Scientist: What is the starting design, and how does it sit on its target?

Colleague: It is a 93-residue minibinder against a STAS domain-containing protein from Oscillospiraceae. The structures and binding effects here are all inferred by computation, not observed.

Scientist: The target sequence is MINVELDSKKKAVKVTASGMLKADEVNSYLNELQEIVKKIDPSQYALIIDAREQKAIAPDALPCLEKALKLYTEIPFAKRFSVVLESAVAMQQVKRVGKDEVDQFIMVTSVEEVYKNL

The starting binder is DSSFPSAEDEEELKAVFSPEIFKMIKQFLKFLEEEDDAEEQFMLIEVVEPEIIYMIEEEAEEGGDEETVYRAMMVLRDLVRRLRRRVRRRRRR

Co-folded model of the target and the binder:
């Protein structure tokens, strides 16, 4: 499962992921993210990825995740935050497909930590 | 094996794998126990095995010896085989 929501008051685009991530879920989410980005000035918004409950990424979703990671770095968000993943498997998969992109994220331990630093 | 992994199996995993890989294996086993759907369990195994292989190979490049790598690969193969068999047995009509 992966969801995106816009918080106009906090100036944040928040992505939440859980369980086993599948290719069709990533593709659907990317379409929704791009529609949200059209409605805002991304340079005024933080991207927040909260994947603490994500267990793993299906093999057919890895190319889609790689595309998503590149897209996050191409959209000119003011800042990019990622809540530290709890799953070692998911963290290894992300590092393997997008290490350079992940290095552009500020790692935090909670979403509340992000909001304290906006 | 209805009792897999036993305490003896865990001691072997701890002895053969680095602390980092062993921690990943323990977390993987927990995810597998929490998952009720057999197809999701098979997918979890399919996902985790290559990631552990990648980590073993990275550790070998940093100074591992061939015997350690070979043993880790063989223990991993046995682990995966036993887990797949357990999932098949749990898939009851």
């Amino acid at each position: 499962m992966i969801n995106v929501e816009l918080d106009s008051k906090k100036k944040a685009v928040k992505v939440t992921a859980s369980g086993m991530l599948k290719a069709d879920e990533v593709n659907s989410y990317l379409n929704e993210l791009q529609e949200i980005v059209k409605k805002i000035d991304p340079s005024q918004y933080a991207l927040i990825i909260d994947a603490r409950e994500q267990k793993a990424i299906a093999p057919d979703a890895l190319p889609c995740l790689e595309k998503a990671l590149k897209l996050y770095t191409e959209i000119p968000f003011a800042k990019r935050f990622s809540v530290v993943l709890e799953s070692a498997v998911a963290m290894q998969q992300v590092k393997r497909v997008g290490k350079d992109e992940v290095d552009q994220f500020i790692m935090v331990t909670s979403v509340e930590e992000v909001y304290k630093n906006l | 094996d209805s009792s897999f992994p036993s305490a003896e199996d865990e001691e072997e995993l701890k002895a053969v794998f680095s602390p980092e890989i062993f921690k990943m294996i323990k977390q993987f086993l927990k995810f597998l126990e929490e998952e009720d759907d057999a197809e999701e369990q098979f997918m979890l195994i399919e996902v985790v095995e290559p990631e552990i292989i990648y980590m073993i190979e990275e550790e070998a490049e940093e100074g591992g010896d061939e015997e350690t790598v070979y043993r880790a690969m063989m223990v991993l193969r046995d682990l995966v085989r036993r887990l797949r068999r357990r999932v098949r047995r749990r898939r009851r009509r």

Which parts meet?

Colleague: Binder helix 2 lies against target K55 and the stretch from E86 to Q92. Helix 3 covers target M20, K22, A58 and P59, and reaches V89, Q92, Q93 and R96.

Scientist: The first mutant pairs E46N with V48F. Binder E46 rests on target P59, and V48 on target V89.

Colleague: It is level with the start by the score, so the start remains the incumbent, our running best. N46 has no steady contact, while F48 still meets V89, so the extra bulk reaches nothing new.

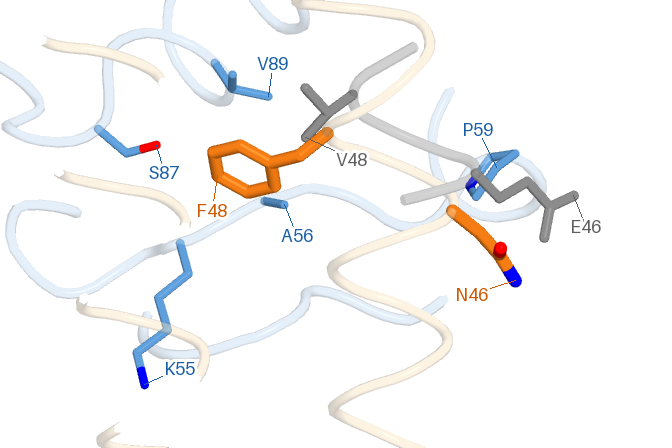
V48F and E46N near target P59 and V89, with old side chains gray, new ones orange and target residues blue. These views use one predicted model apiece and draw its polar contacts as dashes; only those that persist from model to model count as bonds in the text.

Scientist: What about Q27K? The glutamine hydrogen-bonds to the backbone of target E86 and A88 and lies against S87.

Colleague: That mutant is far inferior by the score. The pose shifts, and K27 only grazes A88. An amide can both donate and accept hydrogen bonds, whereas lysine only donates, which may explain the poor match to this backbone.

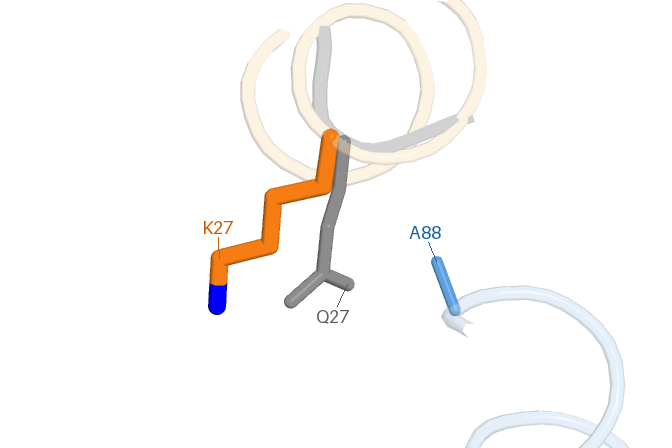
Q27K beside target A88, with the old binder laid onto the new pose.

Scientist: Next come M43L and V48A. M43 touches target M20, K22 and A58, and V48 touches target V89.

Colleague: Superior by the score, this pair becomes the incumbent. L43 keeps M20 and K22, and A48 just brushes V89. Shorter side chains may let the helix settle more comfortably, though neither mutation can be credited alone.

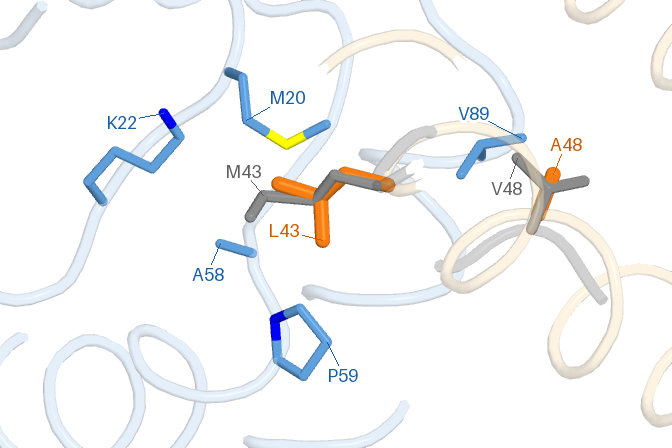
M43L and V48A with target M20, K22, A58, P59 and V89.

Scientist: And E34M, L44R, E51L and Y54W together? E34 and E51 form salt bridges with target K55 and R96. L44 meets target M20, while E51 and Y54 touch target Q92.

Colleague: By the score it is far inferior, and no reliable pose emerges. Removing both acids and putting a charge beside M20 are plausible causes, but they cannot be separated.

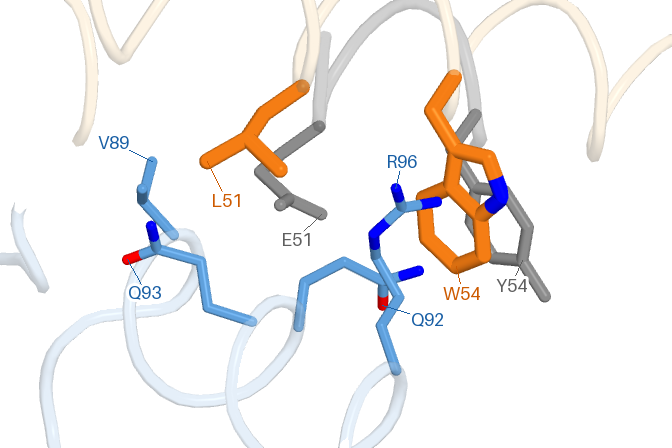
E51L and Y54W near target Q92, Q93 and R96, with the mutant laid onto the earlier pose.

Scientist: Take M24F, E34W, L43Q and E46M. On the target, M24 touches A88 and V89, E34 pairs with K55, L43 meets M20 and K22, and E46 grazes P59.

Colleague: This one is inferior by the score. F24 adds Q92, but W34 and M46 find no steady partner, and Q43 keeps only M20. Binder Q27 also loses its backbone hydrogen bonds and E40 its bridge to target K22, so lost polar contacts may outweigh the added packing.

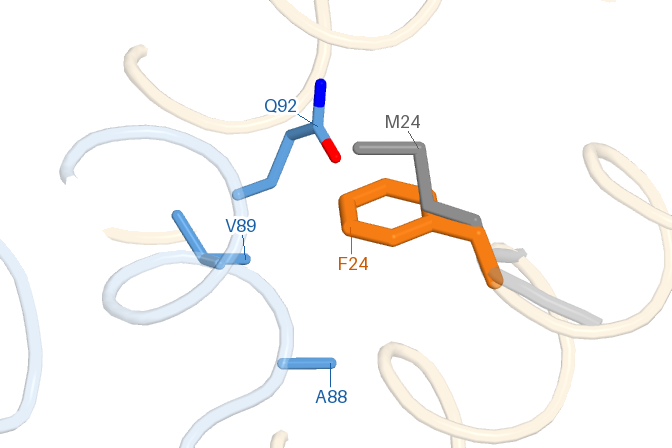
M24F with target A88, V89 and Q92, the old binder laid onto the new pose.

Scientist: How do K14R and Q27R fare? K14 has no steady target contact, and Q27 holds the backbone of target E86 and A88.

Colleague: They are far inferior by the score. R14 stays out of the interface, and R27 merely skims E86. As with lysine, a long cation seems unable to replace the amide's hydrogen bonds.

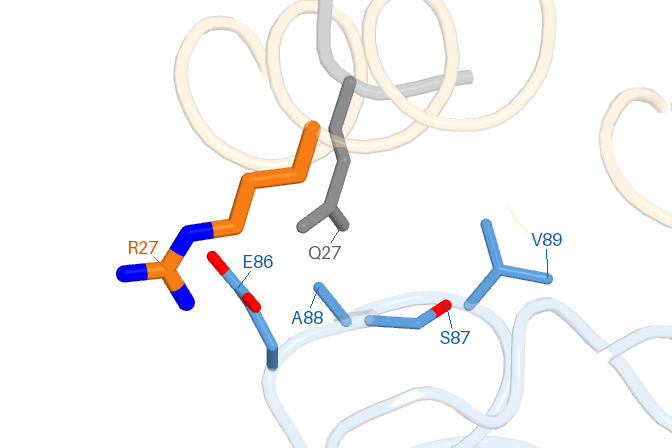
Q27R near target E86, S87, A88 and V89.

Scientist: Consider L43Y with L44P. Both leucines lie on target M20, and L43 also reaches target K22.

Colleague: The mutant is far inferior by the score and has no dependable pose. Proline lacks the backbone NH that a helix needs and may distort helix 3, although the tyrosine could contribute.

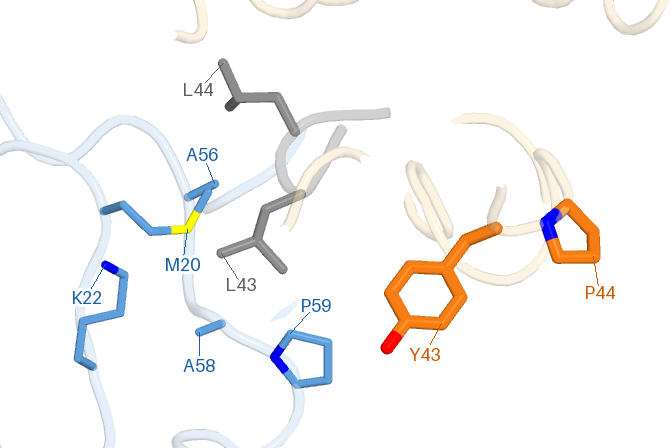
L43Y and L44P near target M20 and K22, with the mutant laid onto the earlier pose.

Scientist: What of L44D, V47G, A48G and E51L? On the target, L44 touches M20, V47 touches P59, A48 grazes V89, and E51 meets Q92, Q93 and R96.

Colleague: The score rates it far inferior, and its placement is uncertain. Adjacent glycines probably loosen the helix, aspartate is a poor partner for methionine, and leucine cannot form the salt bridge.

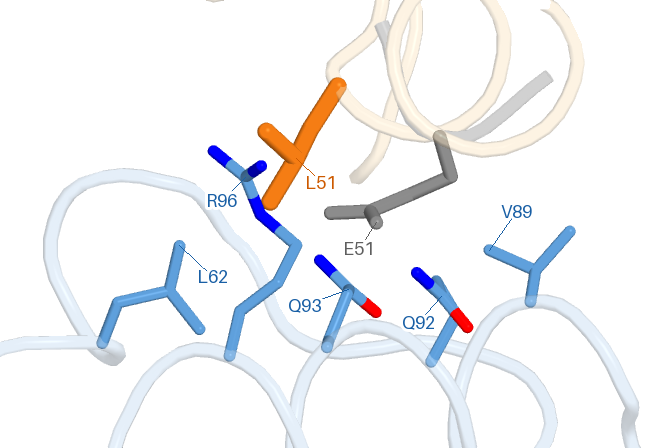
E51L near target Q92, Q93 and R96, with the mutant laid onto the earlier pose.

Scientist: And V47A alone? That valine sits against target P59.

Colleague: It is superior by the score and is carried forward. A47 lightly touches target A56, I57, P59, V89 and Q93. A methyl group probably fits among them better than branched valine does, and alanine also favors a helix.

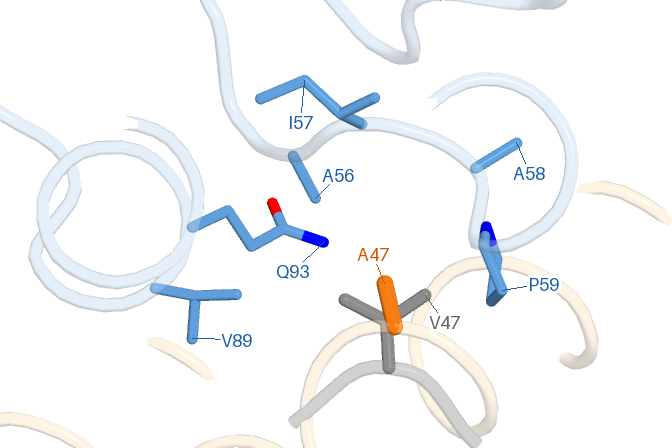
V47A among target A56, I57, A58, P59, V89 and Q93.

Scientist: What happens with F31Q? The ring lies against target K55 and S87.

Colleague: The result is inferior by the score, even though Q31 hydrogen-bonds to the K55 backbone and to S87. Binder Q27 loses its bond to target A88. The new bonds apparently do not repay that and the loss of the ring's packing.

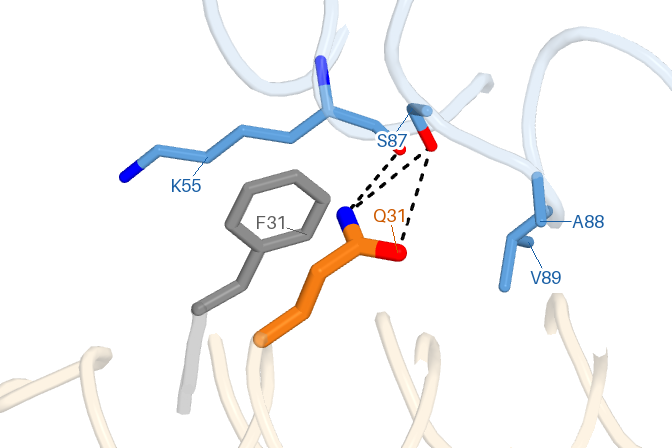
F31Q beside target K55 and S87.

Scientist: Now L44F, where the leucine touches target M20.

Colleague: It ties with the incumbent by the score and is not kept. F44 spans target M20, A56 and V89, so there is room for a ring, but the broader contact brings no clear predicted gain.

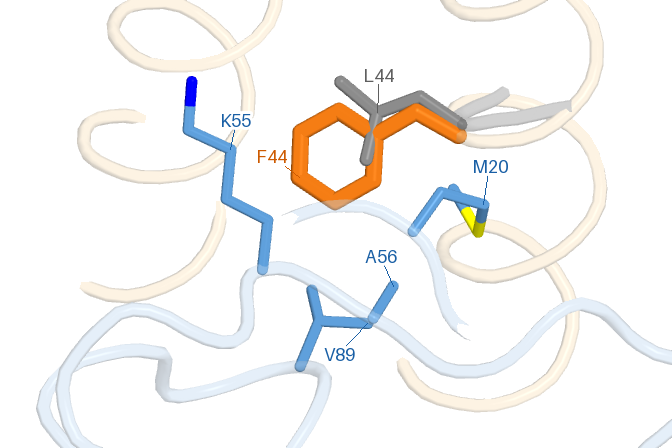
L44F with target M20, K55, A56 and V89.

Scientist: What about E46T with E51D? E46 rests on target P59, while E51 touches target Q92 and Q93 and bridges to R96.

Colleague: That pair comes out far inferior by the score. T46 keeps P59, and D51 keeps Q92 and the bridge but loses Q93. The contacts hardly explain so large a drop, though both new residues are poorer helix formers than glutamate.

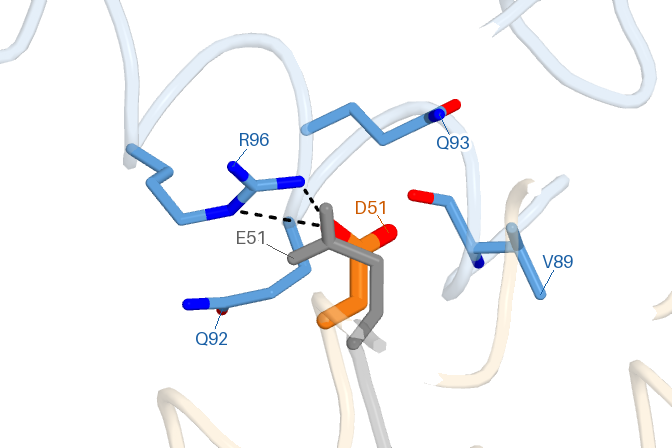
E51D near target Q92, Q93 and R96.

Scientist: Then L43G, L44K, E46Q and A48I? The leucines touch target M20, E46 touches target P59, and A48 touches target V89.

Colleague: Together they are far inferior by the score. Q46 and I48 keep their partners, but G43 scarcely reaches M20, and K44 lies against target K55 instead. Uncovering M20 and bringing like charges together are likely costs.

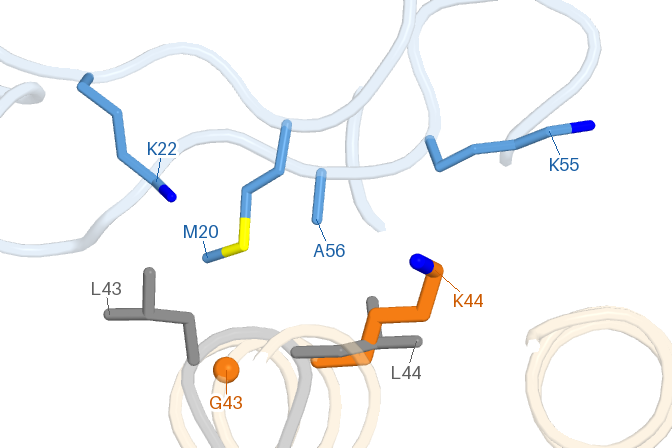
L44K and L43G near target M20, K22, K55 and A56.

Scientist: Suppose L43I accompanies E51D. L43 touches target M20, and E51 meets target Q92, Q93 and R96.

Colleague: By the score, that is far inferior. I43 adds target A58 and D51 keeps the same partners, but binder E46 and A48 lose target P59 and V89. Both mutants with D51 suffer, suggesting that glutamate's length or helix preference matters, though neither isolates it.

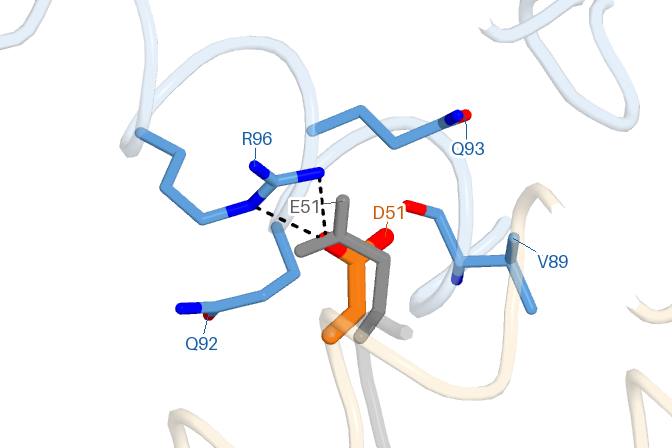
E51D with target V89, Q92, Q93 and R96.

Scientist: How about F28L and A47L? F28 grazes target V89, and A47 lightly touches target A56, I57, P59, V89 and Q93.

Colleague: This mutant proves far inferior by the score. L28 has no steady contact, and L47 presses on target M20, A58 and P59, while binder E46 and A48 lose their contacts. Leucine may prop the helix away, consistent with alanine beating valine, but F28L could share the blame.

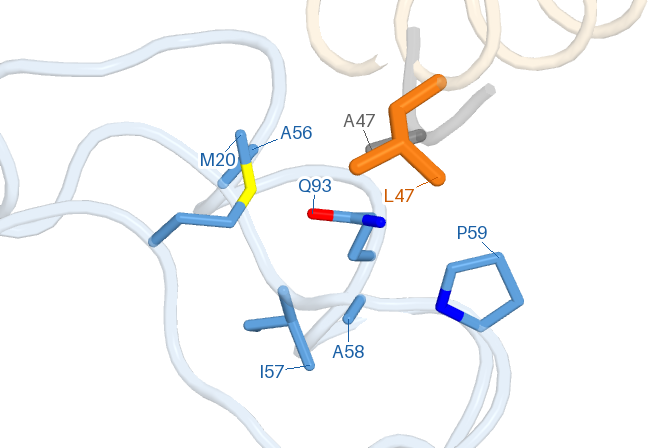
A47L near target M20, A58 and P59.

Scientist: Take E12L, K26M, L44F and P50V. Only L44 has a steady target contact, with M20.

Colleague: The combination is superior by the score and takes over as incumbent. F44 covers target M20, K55, A56 and V89, and V50 reaches target P59, while L12 and M26 stay off the interface. Since L44F alone makes no difference, the gain seems to need at least one other mutation. P50V is a candidate, as it adds a contact and removes a proline from the helix.

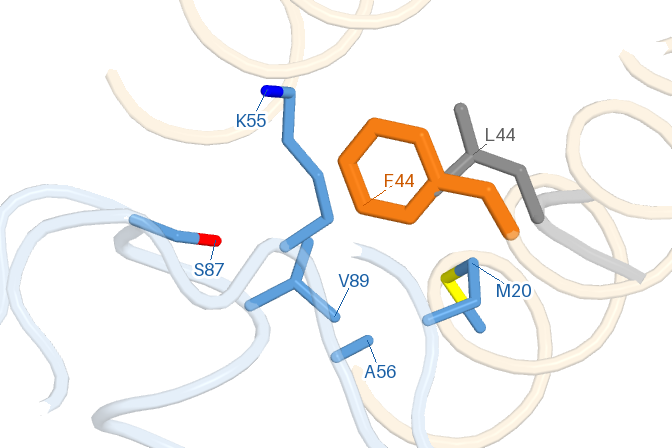
L44F among target M20, K55, A56, S87 and V89.

Scientist: And E39D? That glutamate has no steady target contact.

Colleague: The score is essentially unchanged, and the incumbent stays. D39 also finds no partner, so shortening this acid seems to matter little.

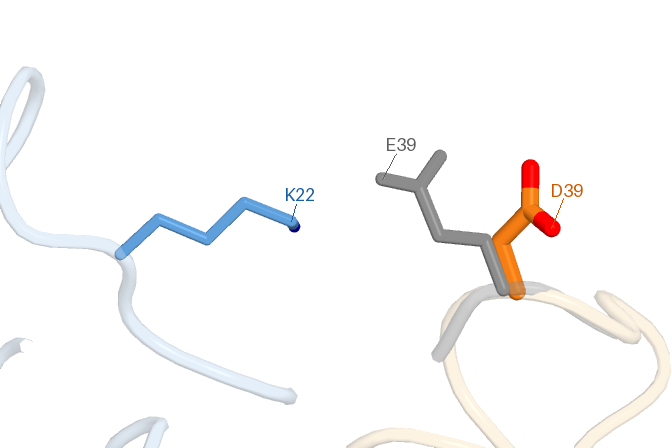
E39D with target K22.

Scientist: What do Q27W and M55H do? Q27 bonds to the backbone of target E86 and A88, and binder M55 lies against target Q92.

Colleague: They leave the design far inferior by the score. W27 rests on A88 without the hydrogen bonds, H55 hardly reaches Q92, and binder M24 loses target V89. Losing the amide is again a likely cause, though M55H may add to it.

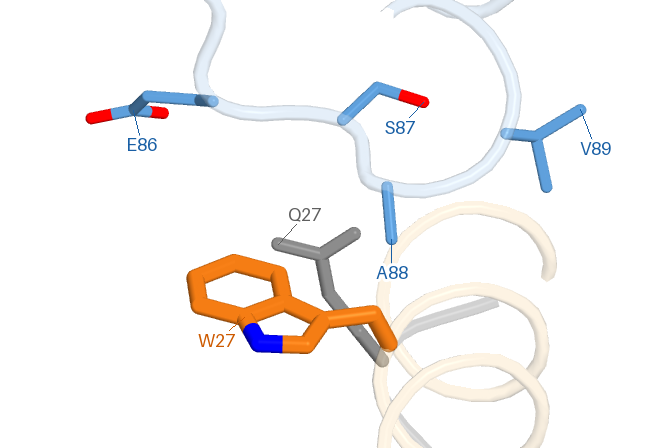
Q27W near target E86, S87, A88 and V89.

Scientist: Which design is best overall?

Colleague: The one carrying E12L, K26M, M43L, L44F, V47A, V48A and P50V. It is far superior to the start by the score, and its predicted interface is confident. Its sequence is DSSFPSAEDEELLKAVFSPEIFKMIMQFLKFLEEEDDAEEQFLFIEAAEVEIIYMIEEEAEEGGDEETVYRAMMVLRDLVRRLRRRVRRRRRR

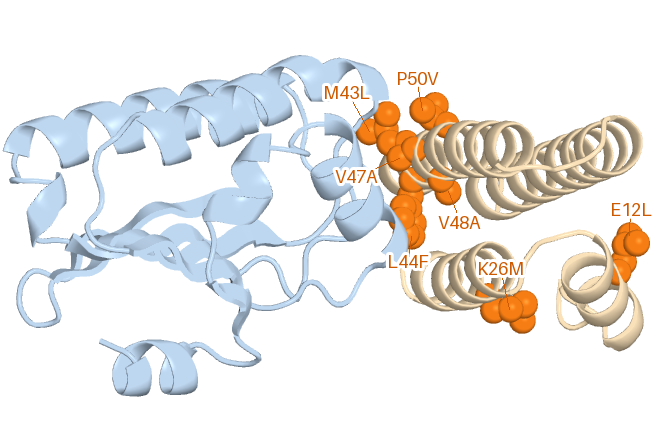
The final complex, with the target pale blue, the binder pale orange and side chains that differ from the start as orange spheres.

Scientist: So what does this target want from a binder?

Colleague: The predictions favor glutamine at binder position 27, bonding to the backbone of target E86 and A88, and phenylalanine at 31 against target K55 and S87. They also favor glutamate at 51 opposite target R96, though that evidence comes from combined mutations.

Nonpolar side chains carry much of the rest. Leucine at 43 and leucine or phenylalanine at 44 cover the region around target M20 and K22. Alanine suits 47, with valine at 50 beside it on target P59, while the preference for alanine at 48 is less certain. Methionines at 24 and 55 meet target Q92.

The predictions disfavor cations or tryptophan at 27, and trading the ring at 31 for an amide. More tentatively, they argue against charge at 44, bulk at 47, aspartate or leucine at 51, and glycine or proline along the contact face of helix 3.